# Shaping a minibinder against a P-II protein

The starting design is an 83-residue, three-helix minibinder set against a putative nitrogen regulatory protein P-II from Thermotogae.

Target sequence: MSDVCAIIAIVERGRAEEIVKAARAAGARGATVSFGRGTSDNEIKKFLHINVESSKEIILILTKRSDLDGIFQAVVDSGKLEEEGKGIAFVLDVPKMVGRL

Starting binder sequence: SFKEKAIKEIKKVIKKRKKQLKELKERGGDPLAINILKQLVEVLEYQEKKLKKASDDEKKIRGILSYAGDAMDWADDQVRKLQ

Binder helix 1 lies along the target's short helix bearing Glu43, Ile44 and Phe47. Helix 2 rests on the target strand carrying Phe90 and Leu92, while helix 3 reaches both regions and the neighbouring loops.

All structures and binding effects here are computed estimates, with nothing measured. Each step changes the binder and is compared with the parent sequence, the best design up to that point.

## Step 1: Position 69

Binder Gly69, in helix 3, hydrogen-bonds through its backbone to target Asn42. How does glutamine in place of Gly69 affect complex formation?

Result: Complex formation is predicted to be disfavoured, so glycine stays. Glutamine bonds to target Asn42 and leans on Lys45, but binder Asp70 loses its salt bridge to that lysine and binder Asp73 its bond to Asn42. The newcomer may disturb more than it adds.

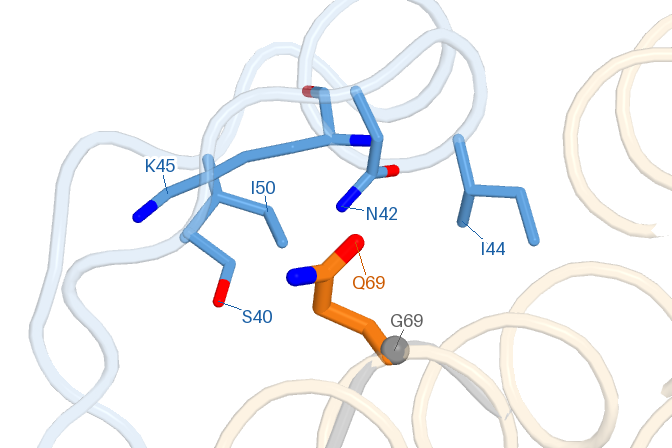
Glutamine (orange) in place of Gly69 (gray), with target Asn42 and Lys45 in blue. Here and below, any dashes link polar atoms that lie close in one sampled model; the text counts only contacts that most of the models share.

## Step 2: Position 70

Asp70, in helix 3, touches target Ile10 and forms salt bridges with Lys45 and Lys56, but sits near the like-charged Glu53. Does threonine in place of Asp70 reduce binding?

Result: No, predicted binding increases, and Thr70 joins the parent sequence. It nestles against target Ile10, Lys56 and Ile58. Removing the repulsion and offering the isoleucines a small, partly nonpolar side chain probably outweighs the lost salt bridges.

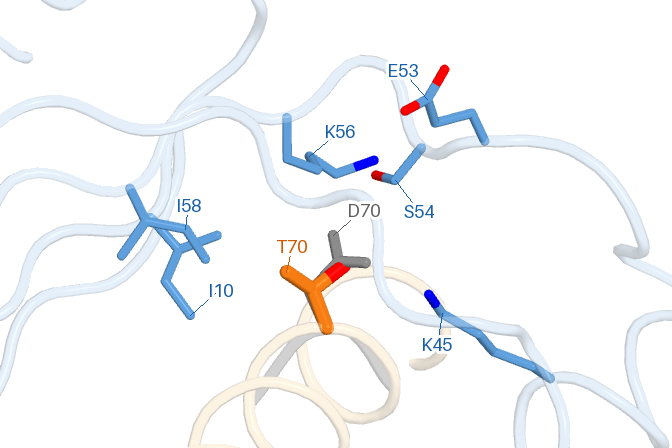
Threonine in place of Asp70, near target Ile10, Glu53, Lys56 and Ile58.

## Step 3: Position 9

Glu9, in helix 1, rests on target Phe47. Is arginine in place of Glu9 a neutral change?

Result: Yes, it is predicted to be about neutral, and the parent sequence stands. Arginine keeps the Phe47 contact and also reaches target Glu43, without a salt bridge. The side chain's carbon stem may matter more than its charge.

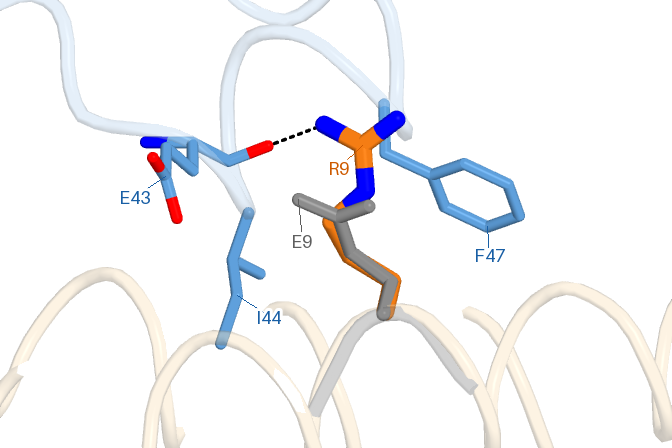
Arginine in place of Glu9, beside target Glu43 and Phe47.

## Step 4: Position 32

Leu32, in helix 2, meets Pro95 in a target loop. Could tryptophan in place of Leu32 boost binding?

Result: No, the model expects weaker binding, so leucine remains. Tryptophan touches target Pro95 and Leu92, while binder Ile36 loses its contact with Leu92. The large ring seems to displace existing packing.

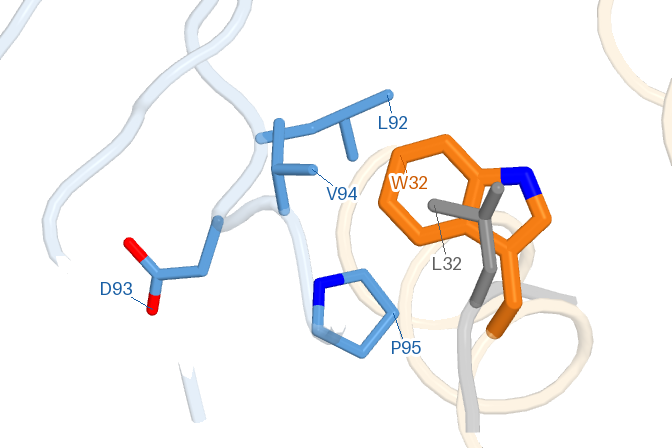
Tryptophan in place of Leu32, with target Leu92 and Pro95.

## Step 5: Positions 46 and 72

Tyr46, in helix 2, has no consistent target contact, while Met72, in helix 3, lies against target Asn42 and Ile44. Is there any benefit from methionine in place of Tyr46 together with isoleucine in place of Met72?

Result: Yes, a predicted benefit, and both are carried forward. Met46 reaches target Ile88, Ile72 keeps the old contacts, and binder Arg17 gains a salt bridge to target Glu43. Added hydrophobic packing is a plausible cause, though neither substitution can be credited alone.

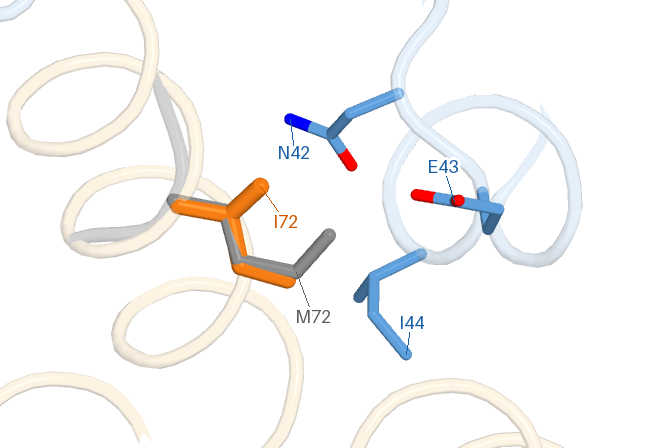
Isoleucine in place of Met72, next to target Asn42 and Ile44.

## Step 6: Position 70

Thr70 sits against target Ile10, Lys56 and Ile58. Does leucine in place of Thr70 weaken or strengthen the binder's grip?

Result: It greatly weakens the predicted grip, and threonine stays. Leucine loses the Ile58 contact, and binder Ser66 no longer bonds to target Lys56. The site apparently suits a compact, uncharged residue, and leucine may be too bulky.

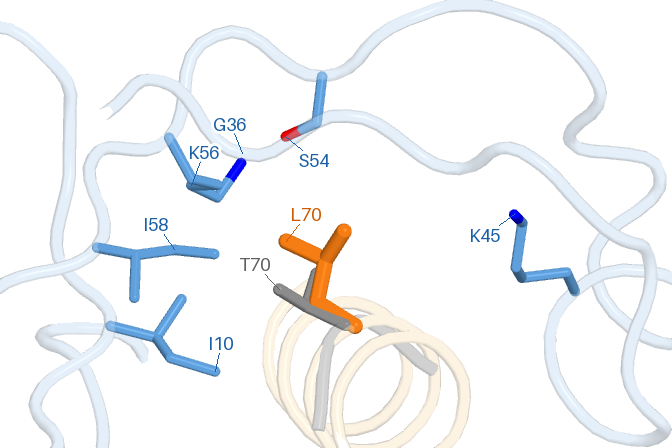
Leucine in place of Thr70, among target Ile10, Lys56 and Ile58.

## Step 7: Position 43

Binder Val43, in helix 2, presses on target Phe90. What does alanine in place of Val43 do to complex formation?

Result: Complex formation is predicted to be strongly disfavoured, so valine is kept. Alanine only grazes target Ile88 and Phe90, and binder Met46 comes off Ile88. New hydrogen bonds from binder Lys50 to the target backbone apparently cannot compensate for the thinner hydrophobic packing.

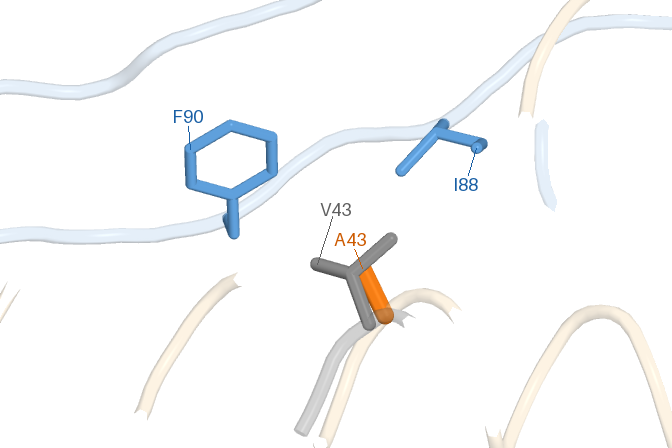
Alanine in place of Val43, facing target Ile88 and Phe90.

## Step 8: Position 69

Gly69 still makes its backbone bond to target Asn42. In the present parent sequence, does glutamine in place of Gly69 reduce binding?

Result: No, computed binding improves, and Gln69 is adopted. It bonds to target Asn42 and the backbones of Ser40 and Lys45, while helix 1 gains contacts with target Glu43 and Ile44. Unlike in step 1, there is no Asp70 salt bridge to lose, which may explain the reversal, although positions 46 and 72 have also changed.

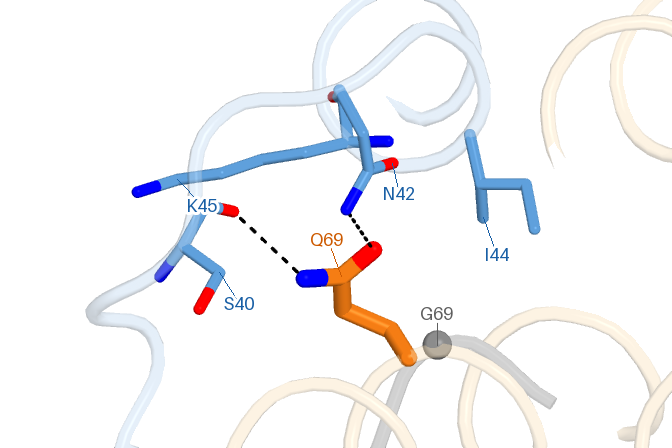
Glutamine in place of Gly69, with target Ser40, Asn42 and Lys45.

## Step 9: Position 5

Lys5, in helix 1, lies on target Phe47. Is glutamate in place of Lys5 neutral for binding?

Result: Yes, the prediction hardly moves, and lysine is retained. Glutamate touches the same ring, suggesting that this contact is indifferent to the sign of the charge.

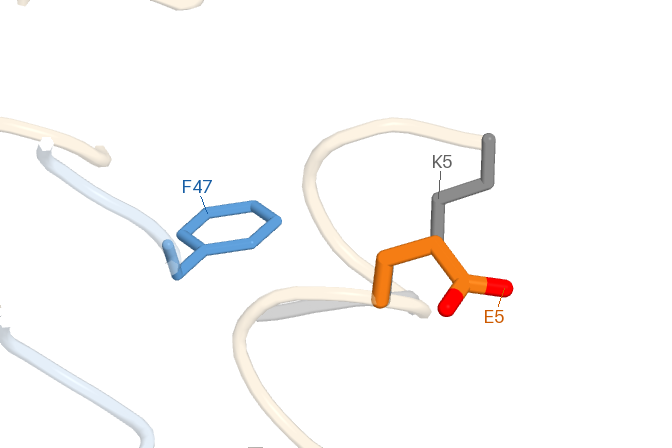
Glutamate in place of Lys5, beside target Phe47.

## Step 10: Position 74

Trp74, in helix 3, covers Ile8, Ile58 and Phe90 on the target's strands. Could phenylalanine in place of Trp74 improve binding?

Result: No, predicted binding falls sharply, so tryptophan stays. Phenylalanine touches the same residues, so the contacts alone do not explain the drop. Its smaller ring may fill this hydrophobic patch less completely.

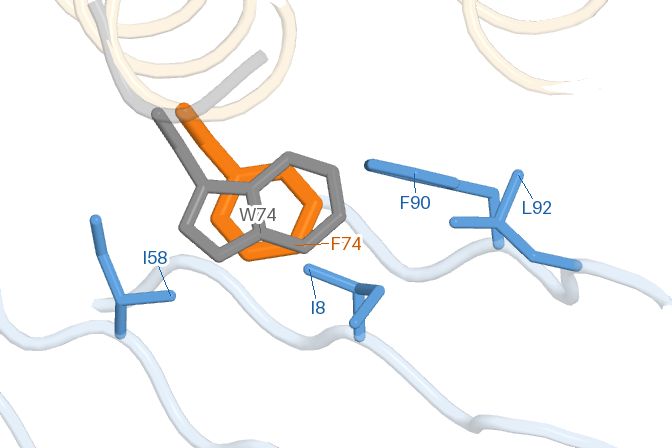
Phenylalanine in place of Trp74, with target Ile8, Ile58 and Phe90.

## Step 11: Position 36

Ile36, in helix 2, contacts target Leu92. Does methionine in place of Ile36 bring any benefit?

Result: None. It is a predicted liability and is dropped. Methionine still meets Leu92, leaving no obvious explanation, though a flexible chain may cost more to hold still than a branched one.

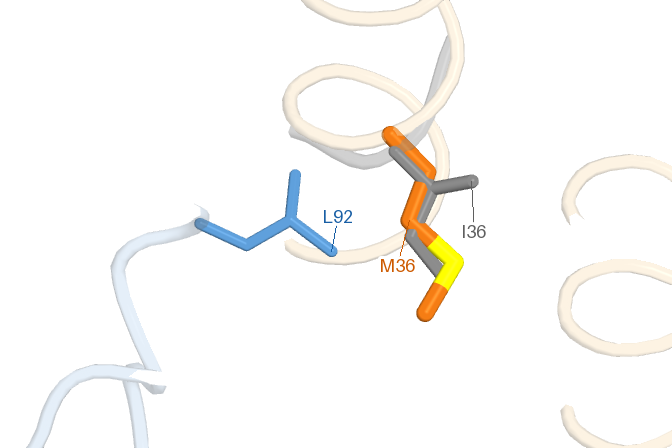
Methionine in place of Ile36, against target Leu92.

## Step 12: Positions 9 and 67

Glu9 now touches target Glu43 and Phe47. Tyr67, in helix 3, contacts target Ile10, Val11, Lys56, Gly87 and Ile88 and hydrogen-bonds to Glu12. Does glutamine in place of both Glu9 and Tyr67 loosen or tighten the grip?

Result: The modelled grip is far looser, and neither is kept. Gln9 preserves its contacts, but Gln67 gives up most of the ring's packing, bonding instead to the target backbone at Glu83 and Gly87. Helix 2 also loses contacts. Since position 9 tolerates arginine, the missing tyrosine is the likelier cause, though it is not tested alone.

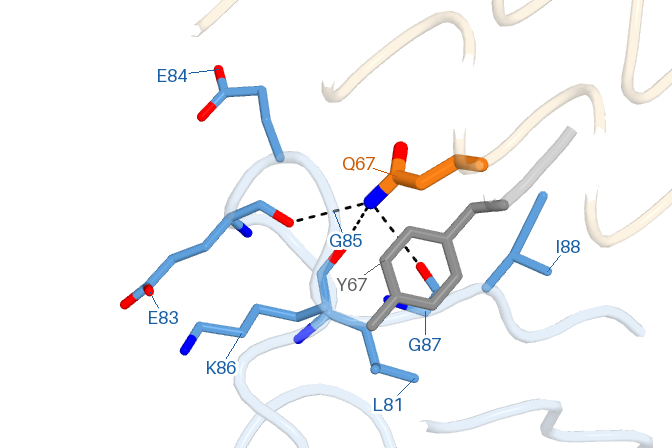
Glutamine in place of Tyr67, near target Glu83, Gly87 and Ile88.

## Step 13: Positions 39 and 69

Gln39, in helix 2, rests on target Phe90, and Gln69 bonds to target Ser40, Asn42 and Lys45. How is complex formation affected by histidine in place of Gln39 with tyrosine in place of Gln69?

Result: It is predicted to be disfavoured, and both glutamines remain. His39 adds contact with target Leu92 and a backbone bond to Val91. Tyr69 spreads over target Ile44, Lys45, Leu48, Ile50 and Ser54, but loses the bonds to Ser40 and Lys45, and helix 1 sheds some packing. Those losses may outweigh the gains, though the two effects cannot be separated.

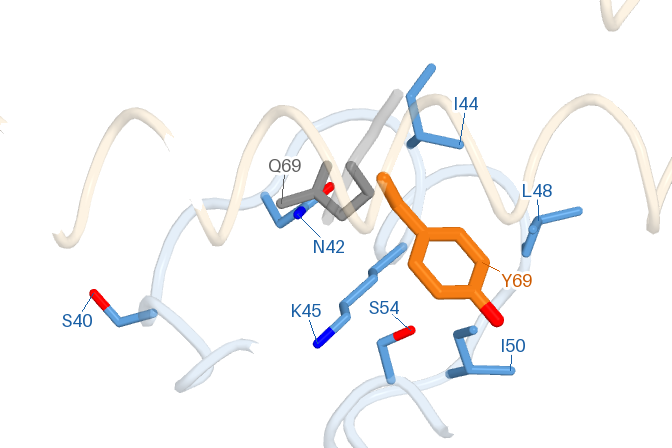
Tyrosine in place of Gln69, among target Asn42, Ile44, Lys45 and Leu48.

## Step 14: Positions 32 and 60

Leu32 now touches target Pro95 and Val98, while Lys60, in helix 3, forms a salt bridge with target Glu84. Does valine in place of Leu32 with asparagine in place of Lys60 reduce binding?

Result: Yes, predicted binding declines, and the parent sequence stands. The shorter valine misses Val98, and asparagine trades the salt bridge for a hydrogen bond. Either loss could be responsible.

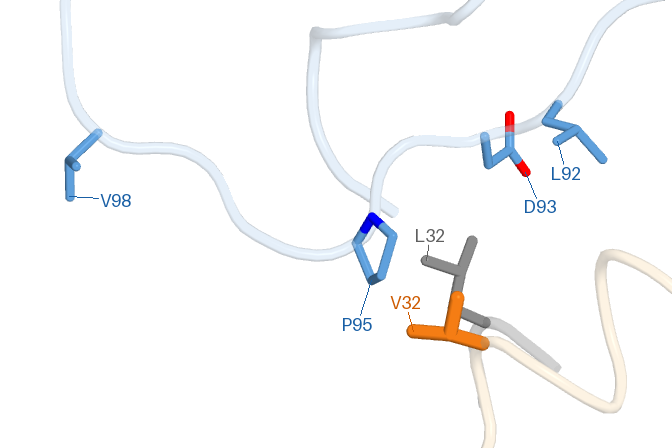
Valine in place of Leu32, with target Pro95 and Val98.

## Step 15: Position 32

Leu32 keeps its seat on target Pro95 and Val98. Is lysine in place of Leu32 a neutral change?

Result: No, it is predicted to be highly detrimental and is discarded. Lysine retains only the Pro95 contact, and binder Tyr67 loses touch with target Ile88. This nonpolar spot seems to prefer an uncharged side chain of leucine's size.

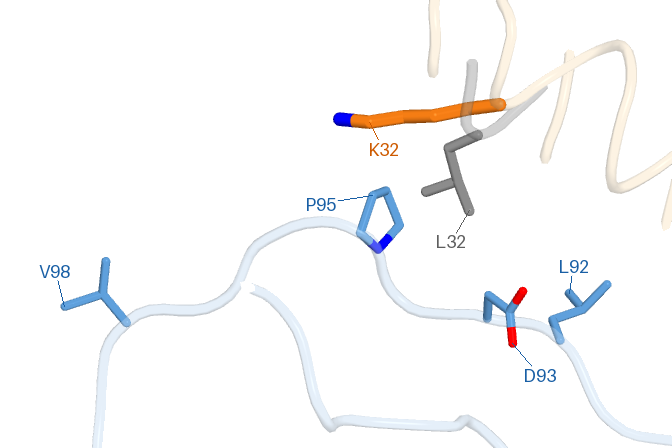
Lysine in place of Leu32, with target Pro95 and Val98.

## Step 16: Position 39

Gln39 lies against target Phe90. Could methionine in place of Gln39 boost binding?

Result: No, binding is expected to stay about level, and glutamine remains. Methionine touches target Phe90 and Leu92, but binder Trp74 loses its Phe90 contact, so gain and loss may cancel.

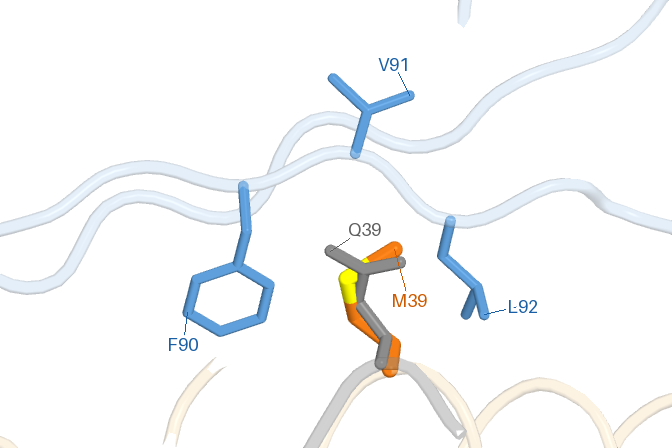
Methionine in place of Gln39, beside target Phe90 and Leu92.

## Step 17: Position 68

Ala68, in helix 3, just brushes target Ile44. Is anything gained from glutamate in place of Ala68?

Result: No, it is a predicted liability, so alanine stays. Glutamate finds no lasting target partner, and helix 1 loses contacts with target Asn42, Glu43 and Ile44. A larger, charged residue here may unsettle the neighbouring helix.

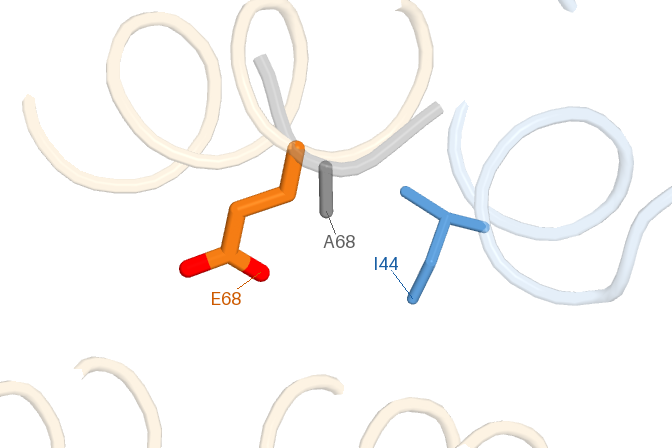
Glutamate in place of Ala68, near target Ile44.

## Step 18: Positions 6 and 73

Ala6, in helix 1, touches target Phe47. Asp73, in helix 3, lies along the target loop at Arg37 and Gly38 and bonds to the Ser40 backbone. Does valine in place of Ala6 with tyrosine in place of Asp73 weaken or strengthen the grip?

Result: The computed grip weakens, and neither is adopted. Val6 leaves Phe47 and only skims target Leu48, while Tyr73 touches just target Gly36. Helix 1 loses further packing. Extra bulk at either site could be the cause.

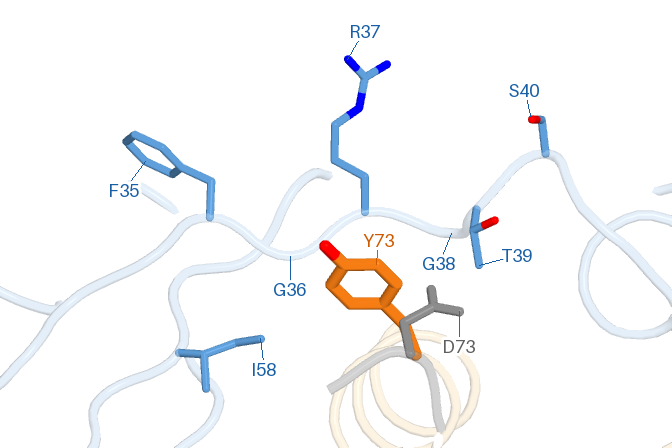
Tyrosine in place of Asp73, along the target loop from Gly36 to Ser40.

## Step 19: Positions 2 and 6

Phe2 and Ala6, in helix 1, both meet target Phe47. What does valine in place of Phe2 with methionine in place of Ala6 do to complex formation?

Result: It is predicted to be disfavoured, so the parent sequence holds. Met6 touches Phe47, but Val2 falls out of contact, and helix 1 loses packing on target Glu43 and Ile44. The missing ring, crowding by methionine, or both could explain this.

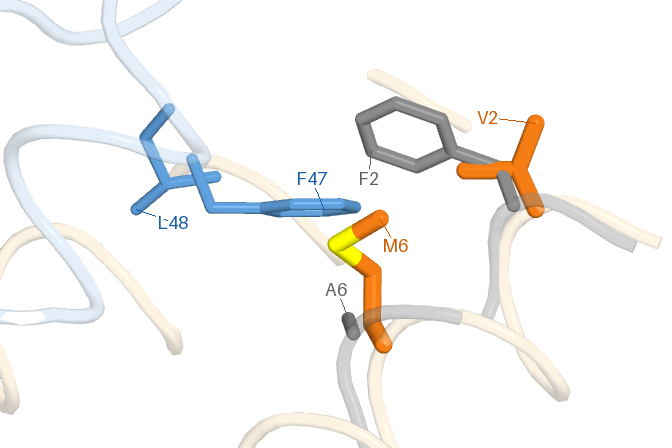
Valine in place of Phe2 and methionine in place of Ala6, near target Phe47 and Leu48.

## What does this target want from a binder?

The best design is the one from step 8, carrying Met46, Gln69, Thr70 and Ile72. It is predicted to bind far better than the starting design, and its interface is modelled with confidence.

Final binder sequence: SFKEKAIKEIKKVIKKRKKQLKELKERGGDPLAINILKQLVEVLEMQEKKLKKASDDEKKIRGILSYAQTAIDWADDQVRKLQ

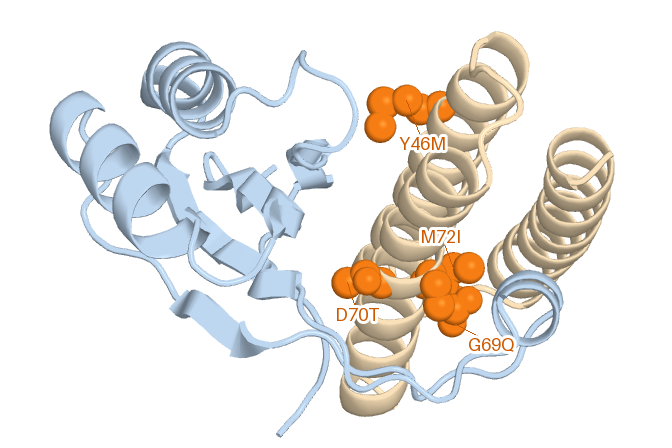
The final complex, with the target pale blue, the binder pale orange and the changed side chains as orange spheres.

The predictions favour well-fitted nonpolar cover for the target's strands and the adjoining Pro95 loop. That means a large aromatic at binder position 74, branched hydrophobic residues at 32, 36 and 43, a compact threonine at 70, and probably tyrosine at 67. Methionine at 46, paired with isoleucine at 72, extends this packing.

Around the target's short helix and the loop before it, they favour glutamine's hydrogen bonds at binder position 69, at least once the other three substitutions are present. Alanine suits position 68, and Phe2, Ala6, Lys60 and Asp73 appear worth keeping, though they are changed only in pairs. Positions 5 and 9 tolerate charge reversal, and 39 accepts methionine.

The predictions argue against shrinking binder residues 43 or 74, adding bulk at 32 or 70, and placing lysine at 32 or an acid at 68 or 70. On this target, a side chain's fit appears to count for more than how many residues it touches.